User: The target is a fluoroacetyl-CoA-specific thioesterase-like domain-containing protein from Clostridium.
Target sequence: MDFNALFKIGETLVNEYIVKSEDTADFIGNKGVTTLSTPSMIRFIEDTANHIVVDNMPQNYRSVGTKINVEHINPTSINTKVTVKATLVAIEGRKLSYTVEAFNEKCKIGFGIYEQHIINLGNFLSKD
Starting minibinder: MKITEKDGRYTFEATVRGILFAIAFSKRILALVRPLGDPALTTDSEYKAALKVGREVREEVLSQ

Modelled complex:
């Protein structure tokens, strides 16, 4: 299957989140640090990138995360907004590559590269 | 404005500051915006304006 025909390099999507208590470092055990945790920023990034491809993914295929290489460079307070911008920049067989940026209301808070691999779910499950 | 719904996700198109966007939301997504033209021609201010439209429509649709 030619995935270059299904997805458009340069496709860009912007998503918006509010930092909730479960998204903070405090929630994951760093008591008193009520700012956005790095794992939660990464979850916002992956969710945003997934929305670029999910609607056009063929029925028995999925994209799975294989590499996350991002920096979390500024803190974000609980109950404030985070904006994530993801761009599909390469399709190499079944490998999808994205550039990603995250912002709070004041500044950039993160940036980097996200990669996925497209799998055939039937083949994957039948290897039991 | 025509809003389609599938599996709790609402999608519509709107022109915001002269740019046509596909806009989506759900109970879990406040706003998701995608310019239908060249993304390199879309500024951060235009993305923010489209996000605001998405949030406003979401509030109207989901508050009923």
């Amino acid at each position: 299957m030619d995935f270059n025909a299904l997805f458009k390099i340069g496709e860009t999507l912007v998503n918006e989140y509010i930092v909730k208590s479960e998204d903070t470092a405090d929630f994951i055990g760093n008591k008193g640090v009520t700012t956005l945790s790095t794992p939660s920023m990464i979850r916002f990034i992956e969710d945003t990138a997934n929305h670029i491809v999910v609607d056009n993914m063929p029925q028995n295929y999925r994209s799975v995360g294989t590499k996350i290489n991002v920096e979390h460079i500024n803190p974000t307070s609980i109950n404030t907004k985070v904006t994530v911008k993801a761009t599909l920049v390469a399709i190499e067989g079944r490998k999808l590559s994205y550039t990603v940026e995250a912002f709070n209301e004041k500044c950039k808070i993160g940036f980097g590269i996200y990669e996925q691999h497209i799998i055939n779910l039937g083949n994957f499950l039948s290897k039991d | 404005m025509k809003i389609t719904e599938k599996d709790g996700r609402y999608t519509f198109e709107a022109t915001v500051r002269g740019i046509l966007f596909a806009i989506a939301f759900s109970k879990r997504i406040l706003a998701l915006v995608r310019p239908l033209g060249d993304p390199a021609l879309t500024t951060d201010s235009e993305y923010k304006a489209a996000l605001k439209v998405g949030r406003e429509v979401r509030e109207e649709v989901l508050s009923q």

Model: All structures and binding outcomes here are computed predictions, not measurements.

User: The template, our best design so far, begins as the starting binder. How does R34->Y with P35->Y rank against it?

Model: The template is predicted to bind more strongly. Binder R34 forms a salt bridge with target E11, while P35 only grazes target T12. The variant has no reliable placement, perhaps partly because tyrosine cannot supply that charge.

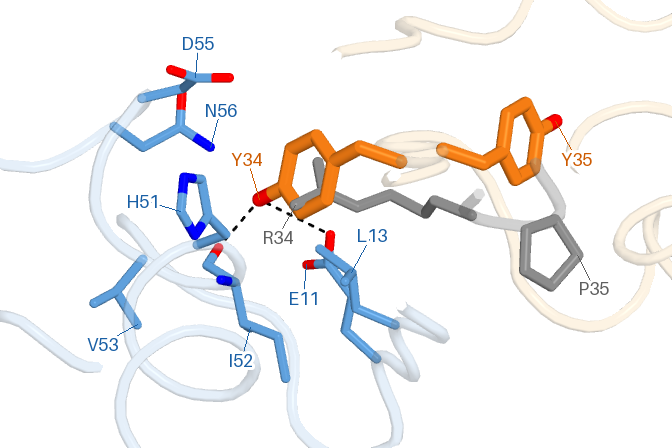
R34->Y and P35->Y near target E11 and H51, with old side chains gray, new ones orange and target residues blue. Each close-up shows one of several predicted models, with close polar atoms joined by dashes; the text follows the consensus of the predictions, so the two can differ.

User: Would binding be better or worse after L30->I, A31->V and V33->L?

Model: Neither; it should be similar. The binder's strand slips two residues along the target's: position 31 trades its backbone hydrogen bond with target E16 for V14, and position 33 trades V14 for T12. Position 30 moves from target I18 to N15 and E16. The template stays.

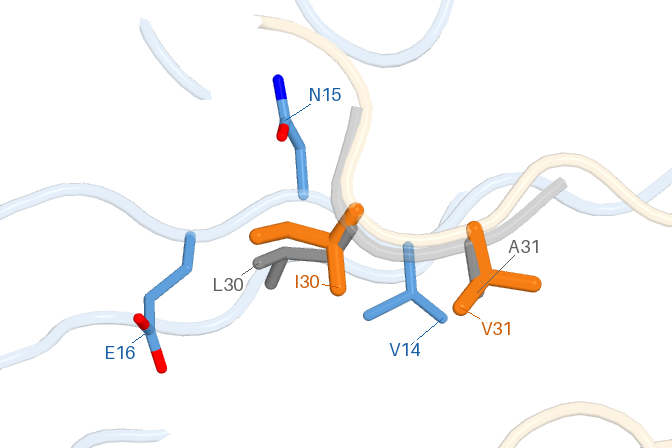
L30->I and A31->V by target V14, N15 and E16, with the old binder laid onto the new pose.

User: Is L32->Y with V33->S and R34->H worth it?

Model: Probably not; binding is predicted to fall. In the template, L32 rests against target L13, N15 and H51, V33 pairs with V14, and R34 reaches E11. The variant docks uncertainly, and no single swap can be blamed.

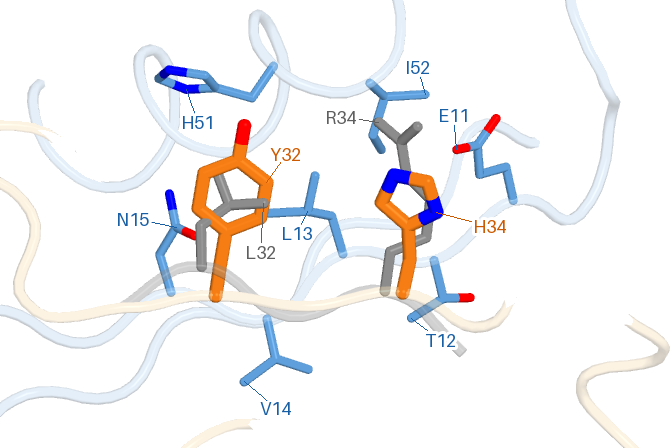
L32->Y and R34->H near target E11, L13, N15 and H51.

User: Which is stronger, the template or L30->I, A31->I and V33->I?

Model: The template, by prediction. These strand positions touch target I18 and pair with the backbone of E16 and V14. Isoleucine generally suits strands, yet no dependable pose emerges; extra bulk at 31 may interfere.

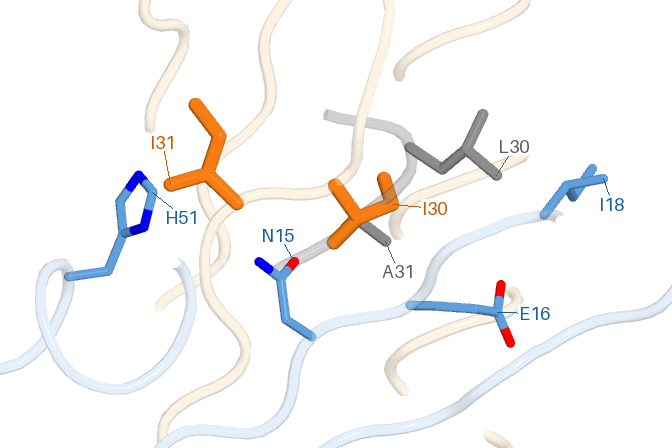
A31->I and L30->I near target N15, E16 and I18, with the variant laid onto the earlier pose.

User: Better or worse with R28->D?

Model: Neither, it should be similar. Neither side chain makes lasting target contact from this binder loop, so the reversed charge apparently finds no partner. Binder L30 newly touches target Y17, but the template stands.

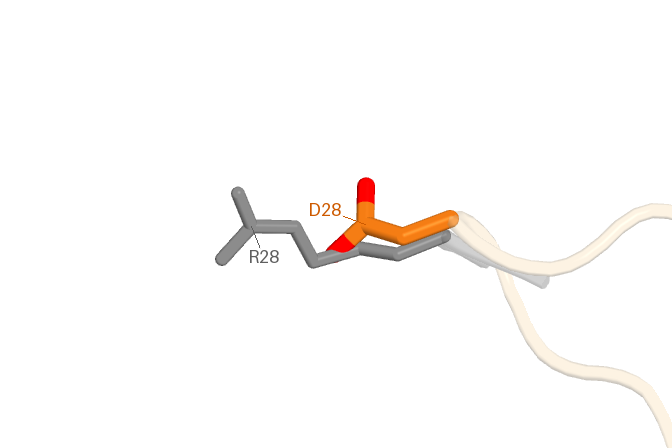
R28->D, with no target residue close enough to draw.

User: Is A31->P with L51->W worth making?

Model: Probably not; weaker binding is predicted. Binder A31 shares a backbone hydrogen bond with target E16, and helix residue L51 lies against target V14 and E16. The variant's placement is uncertain. Proline lacks a backbone NH for strand pairing, and tryptophan may crowd the helix.

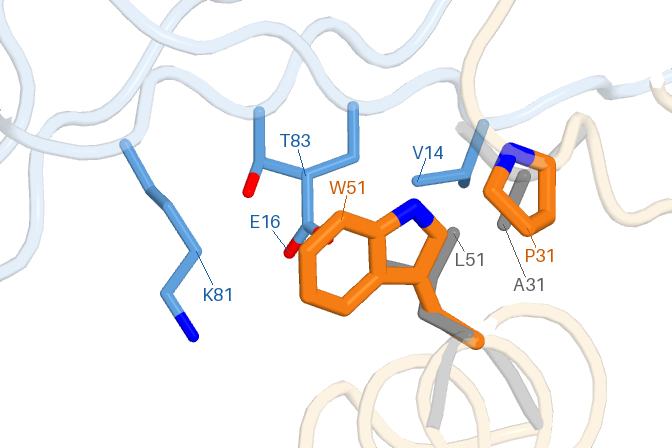
L51->W and A31->P near target V14, E16 and K81, with the variant laid onto the earlier pose.

User: How does R28->D with I29->P and L30->I rank?

Model: The variant appears far stronger in the prediction and becomes the template. D28 now meets target Y17 and forms salt bridges with K20 and R43, despite the nearby negative D47. Position 29 moves from target H51 to N15 and Y17. I30 keeps the I18 contact and adds side-chain contact and a backbone hydrogen bond with E16. Since R28->D alone makes no difference, its neighbors plausibly shape the loop to present the aspartate.

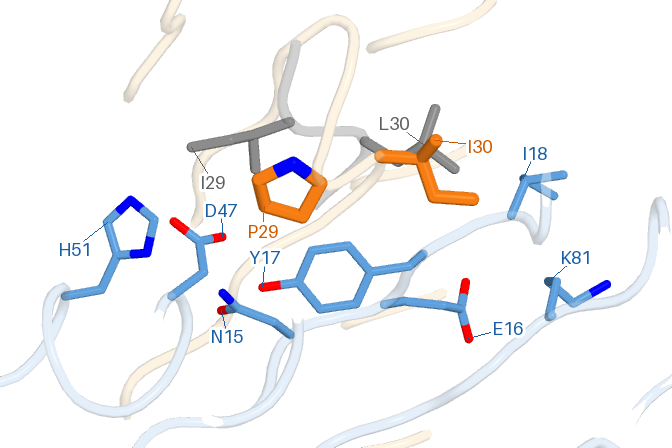
L30->I and I29->P near target N15, E16, Y17 and I18.

User: Would I30->Y and R55->H help or hurt?

Model: They are predicted to hurt badly. Binder I30 fits against target E16 and I18, and R55 forms a salt bridge with E16. A bulky ring and a mostly neutral histidine may undo both, though the variant's pose is too uncertain to tell.

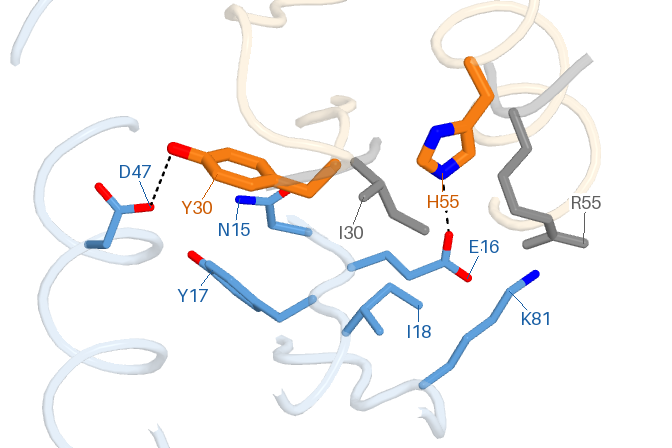
I30->Y and R55->H near target E16, I18 and K81.

User: What about K27->E with T42->V, worth it?

Model: Probably, yes. A gain is predicted, and both carry forward. Binder K27 only brushes target K20, whereas E27 forms a salt bridge with it. Position 42 has no persistent target contact either way, so the charge pair is the likelier cause, though it is not isolated.

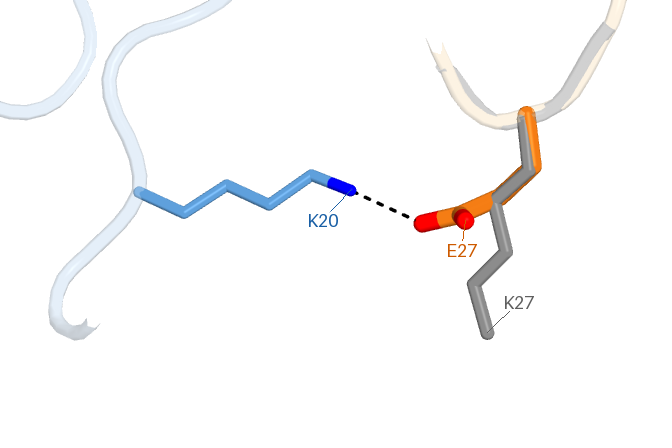
K27->E beside target K20.

User: How do R9->H and D28->N compare with the template?

Model: The template is expected to bind more strongly. Binder position 9 loses its faint contact with target H51 and D55. N28 touches target Y17 and K20 and hydrogen-bonds to the I18 backbone, but gives up the R43 salt bridge, which may matter more.

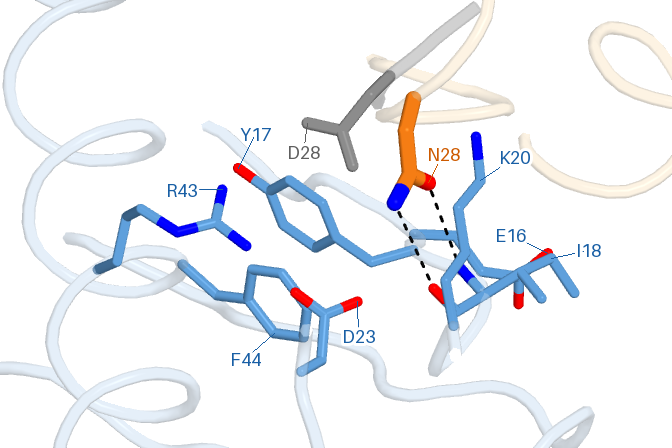
D28->N near target Y17, I18, K20 and R43.

User: Better or worse after A31->V alone?

Model: Far worse, the prediction says. Alanine pairs with the backbone of target E16, while valine leaves no trustworthy pose. There seems to be little room here, which would fit valine being tolerated earlier when the strand slips.

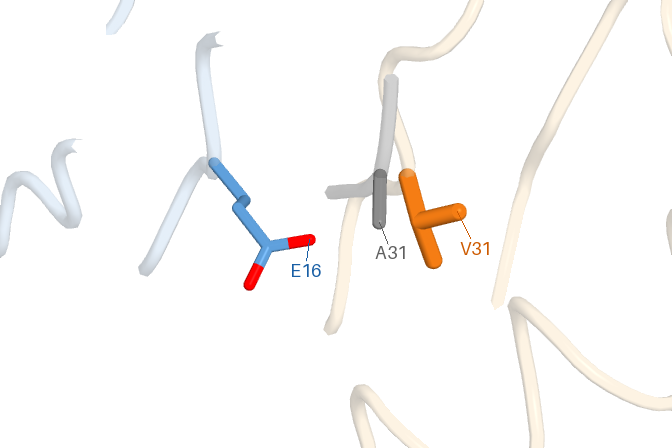
A31->V beside target E16.

User: Is P29->Q worthwhile?

Model: Probably not; a large drop is predicted. Proline sits against target N15 and Y17. Glutamine hydrogen-bonds to N15 but leaves Y17, and binder D28 loses both Y17 and its R43 salt bridge. This suggests the rigid proline positions its neighbor.

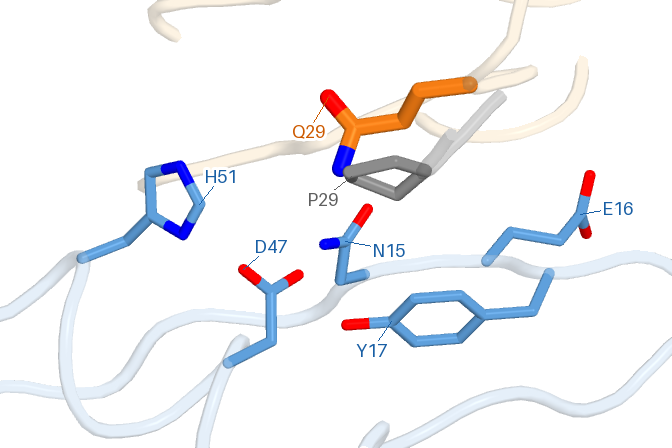
P29->Q near target N15 and Y17.

User: Where does A31->F with R34->K rank?

Model: Far below the template in predicted binding, with no convincing pose. Phenylalanine adds bulk where binder A31 pairs with target E16. Lysine keeps the charge but may not reproduce R34's salt bridge to target E11 and hydrogen bond to the H51 backbone.

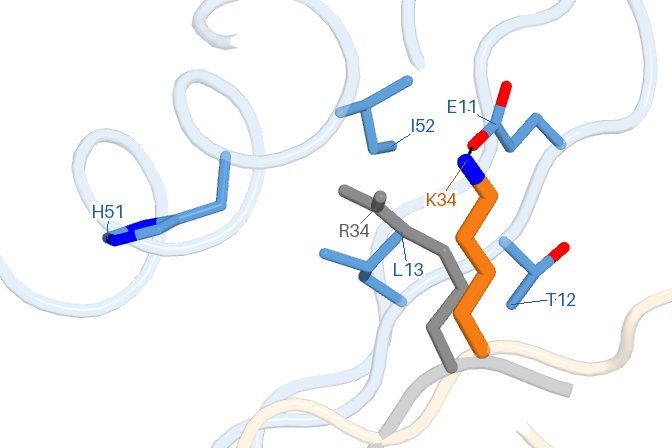
R34->K near target E11 and H51.

User: Would R9->Y, P29->I and V33->I be better or worse?

Model: Much worse, as modelled, and the placement is unclear. Binder R9 skims target H51 and D55, V33 pairs with V14, and P29 touches N15 and Y17. Losing proline is a plausible cause, given the glutamine result.

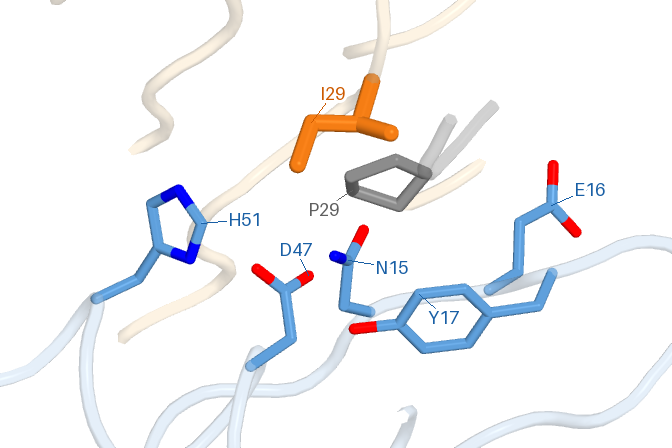
P29->I near target N15 and Y17.

User: Is P29->S with I30->M and R55->G worth trying?

Model: Probably not; binding is predicted to fall sharply. M30 still touches target E16 and I18 but lacks the backbone hydrogen bond. S29 and G55 make no lasting contact, so the E16 salt bridge goes. With proline gone, binder D28 again loses target Y17 and R43.

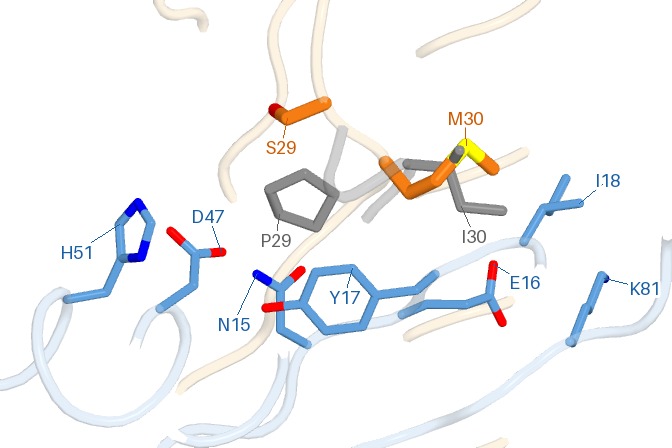
I30->M and P29->S near target E16, Y17 and I18.

User: How does L32->S rank against the template?

Model: The variant is predicted to be stronger and becomes the template. Leucine lies against target L13, N15 and H51; serine instead hydrogen-bonds to N15, and binder R34 settles against target E11. A small polar group seems to suit this partly polar patch.

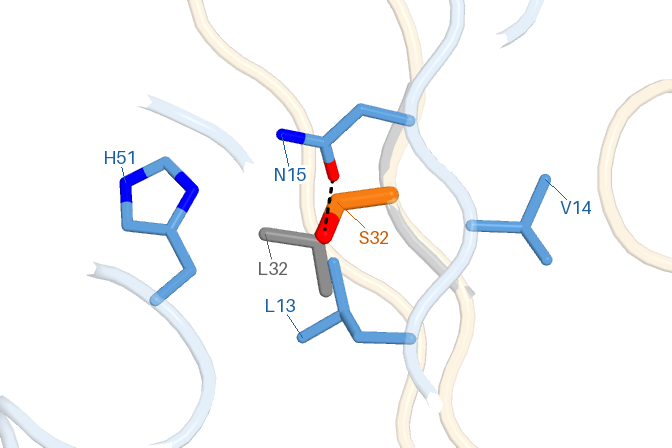
L32->S near target L13, N15 and H51.

User: Which design is best overall, and what does this target want?

Model: The best carries K27->E, R28->D, I29->P, L30->I, L32->S and T42->V, and is predicted to bind far better than the start.
Final sequence: MKITEKDGRYTFEATVRGILFAIAFSEDPIASVRPLGDPALVTDSEYKAALKVGREVREEVLSQ

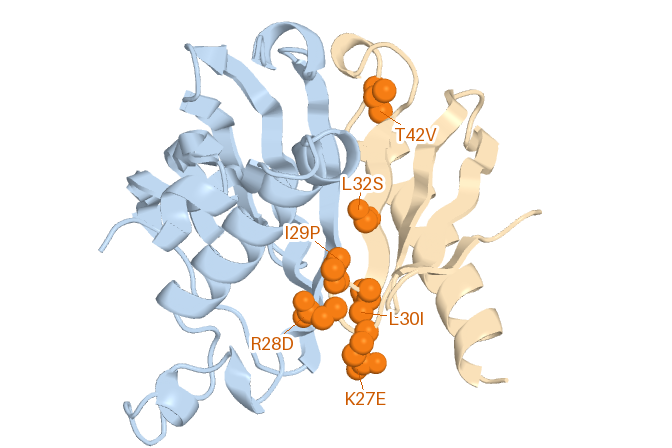
The final complex, with the target pale blue, the binder pale orange and changed side chains as orange spheres.

The predictions favor a binder strand whose positions 30, 31 and 33 pair with the backbone of target E16 and V14. Isoleucine fits at 30, small alanine at 31, and serine at 32, facing target N15. In the preceding loop, they favor acidic residues at 27 and 28 for target K20 and R43, with proline at 29 against target Y17.

Binder R34 and R55 supply salt bridges to target E11 and E16, while helix residues Y47 and L51 cover target V14. These are sensible to keep, though none is changed alone. The predictions most clearly discourage replacing P29 or enlarging A31, and every combination that puts a new aromatic ring on the pairing strand also fares worse.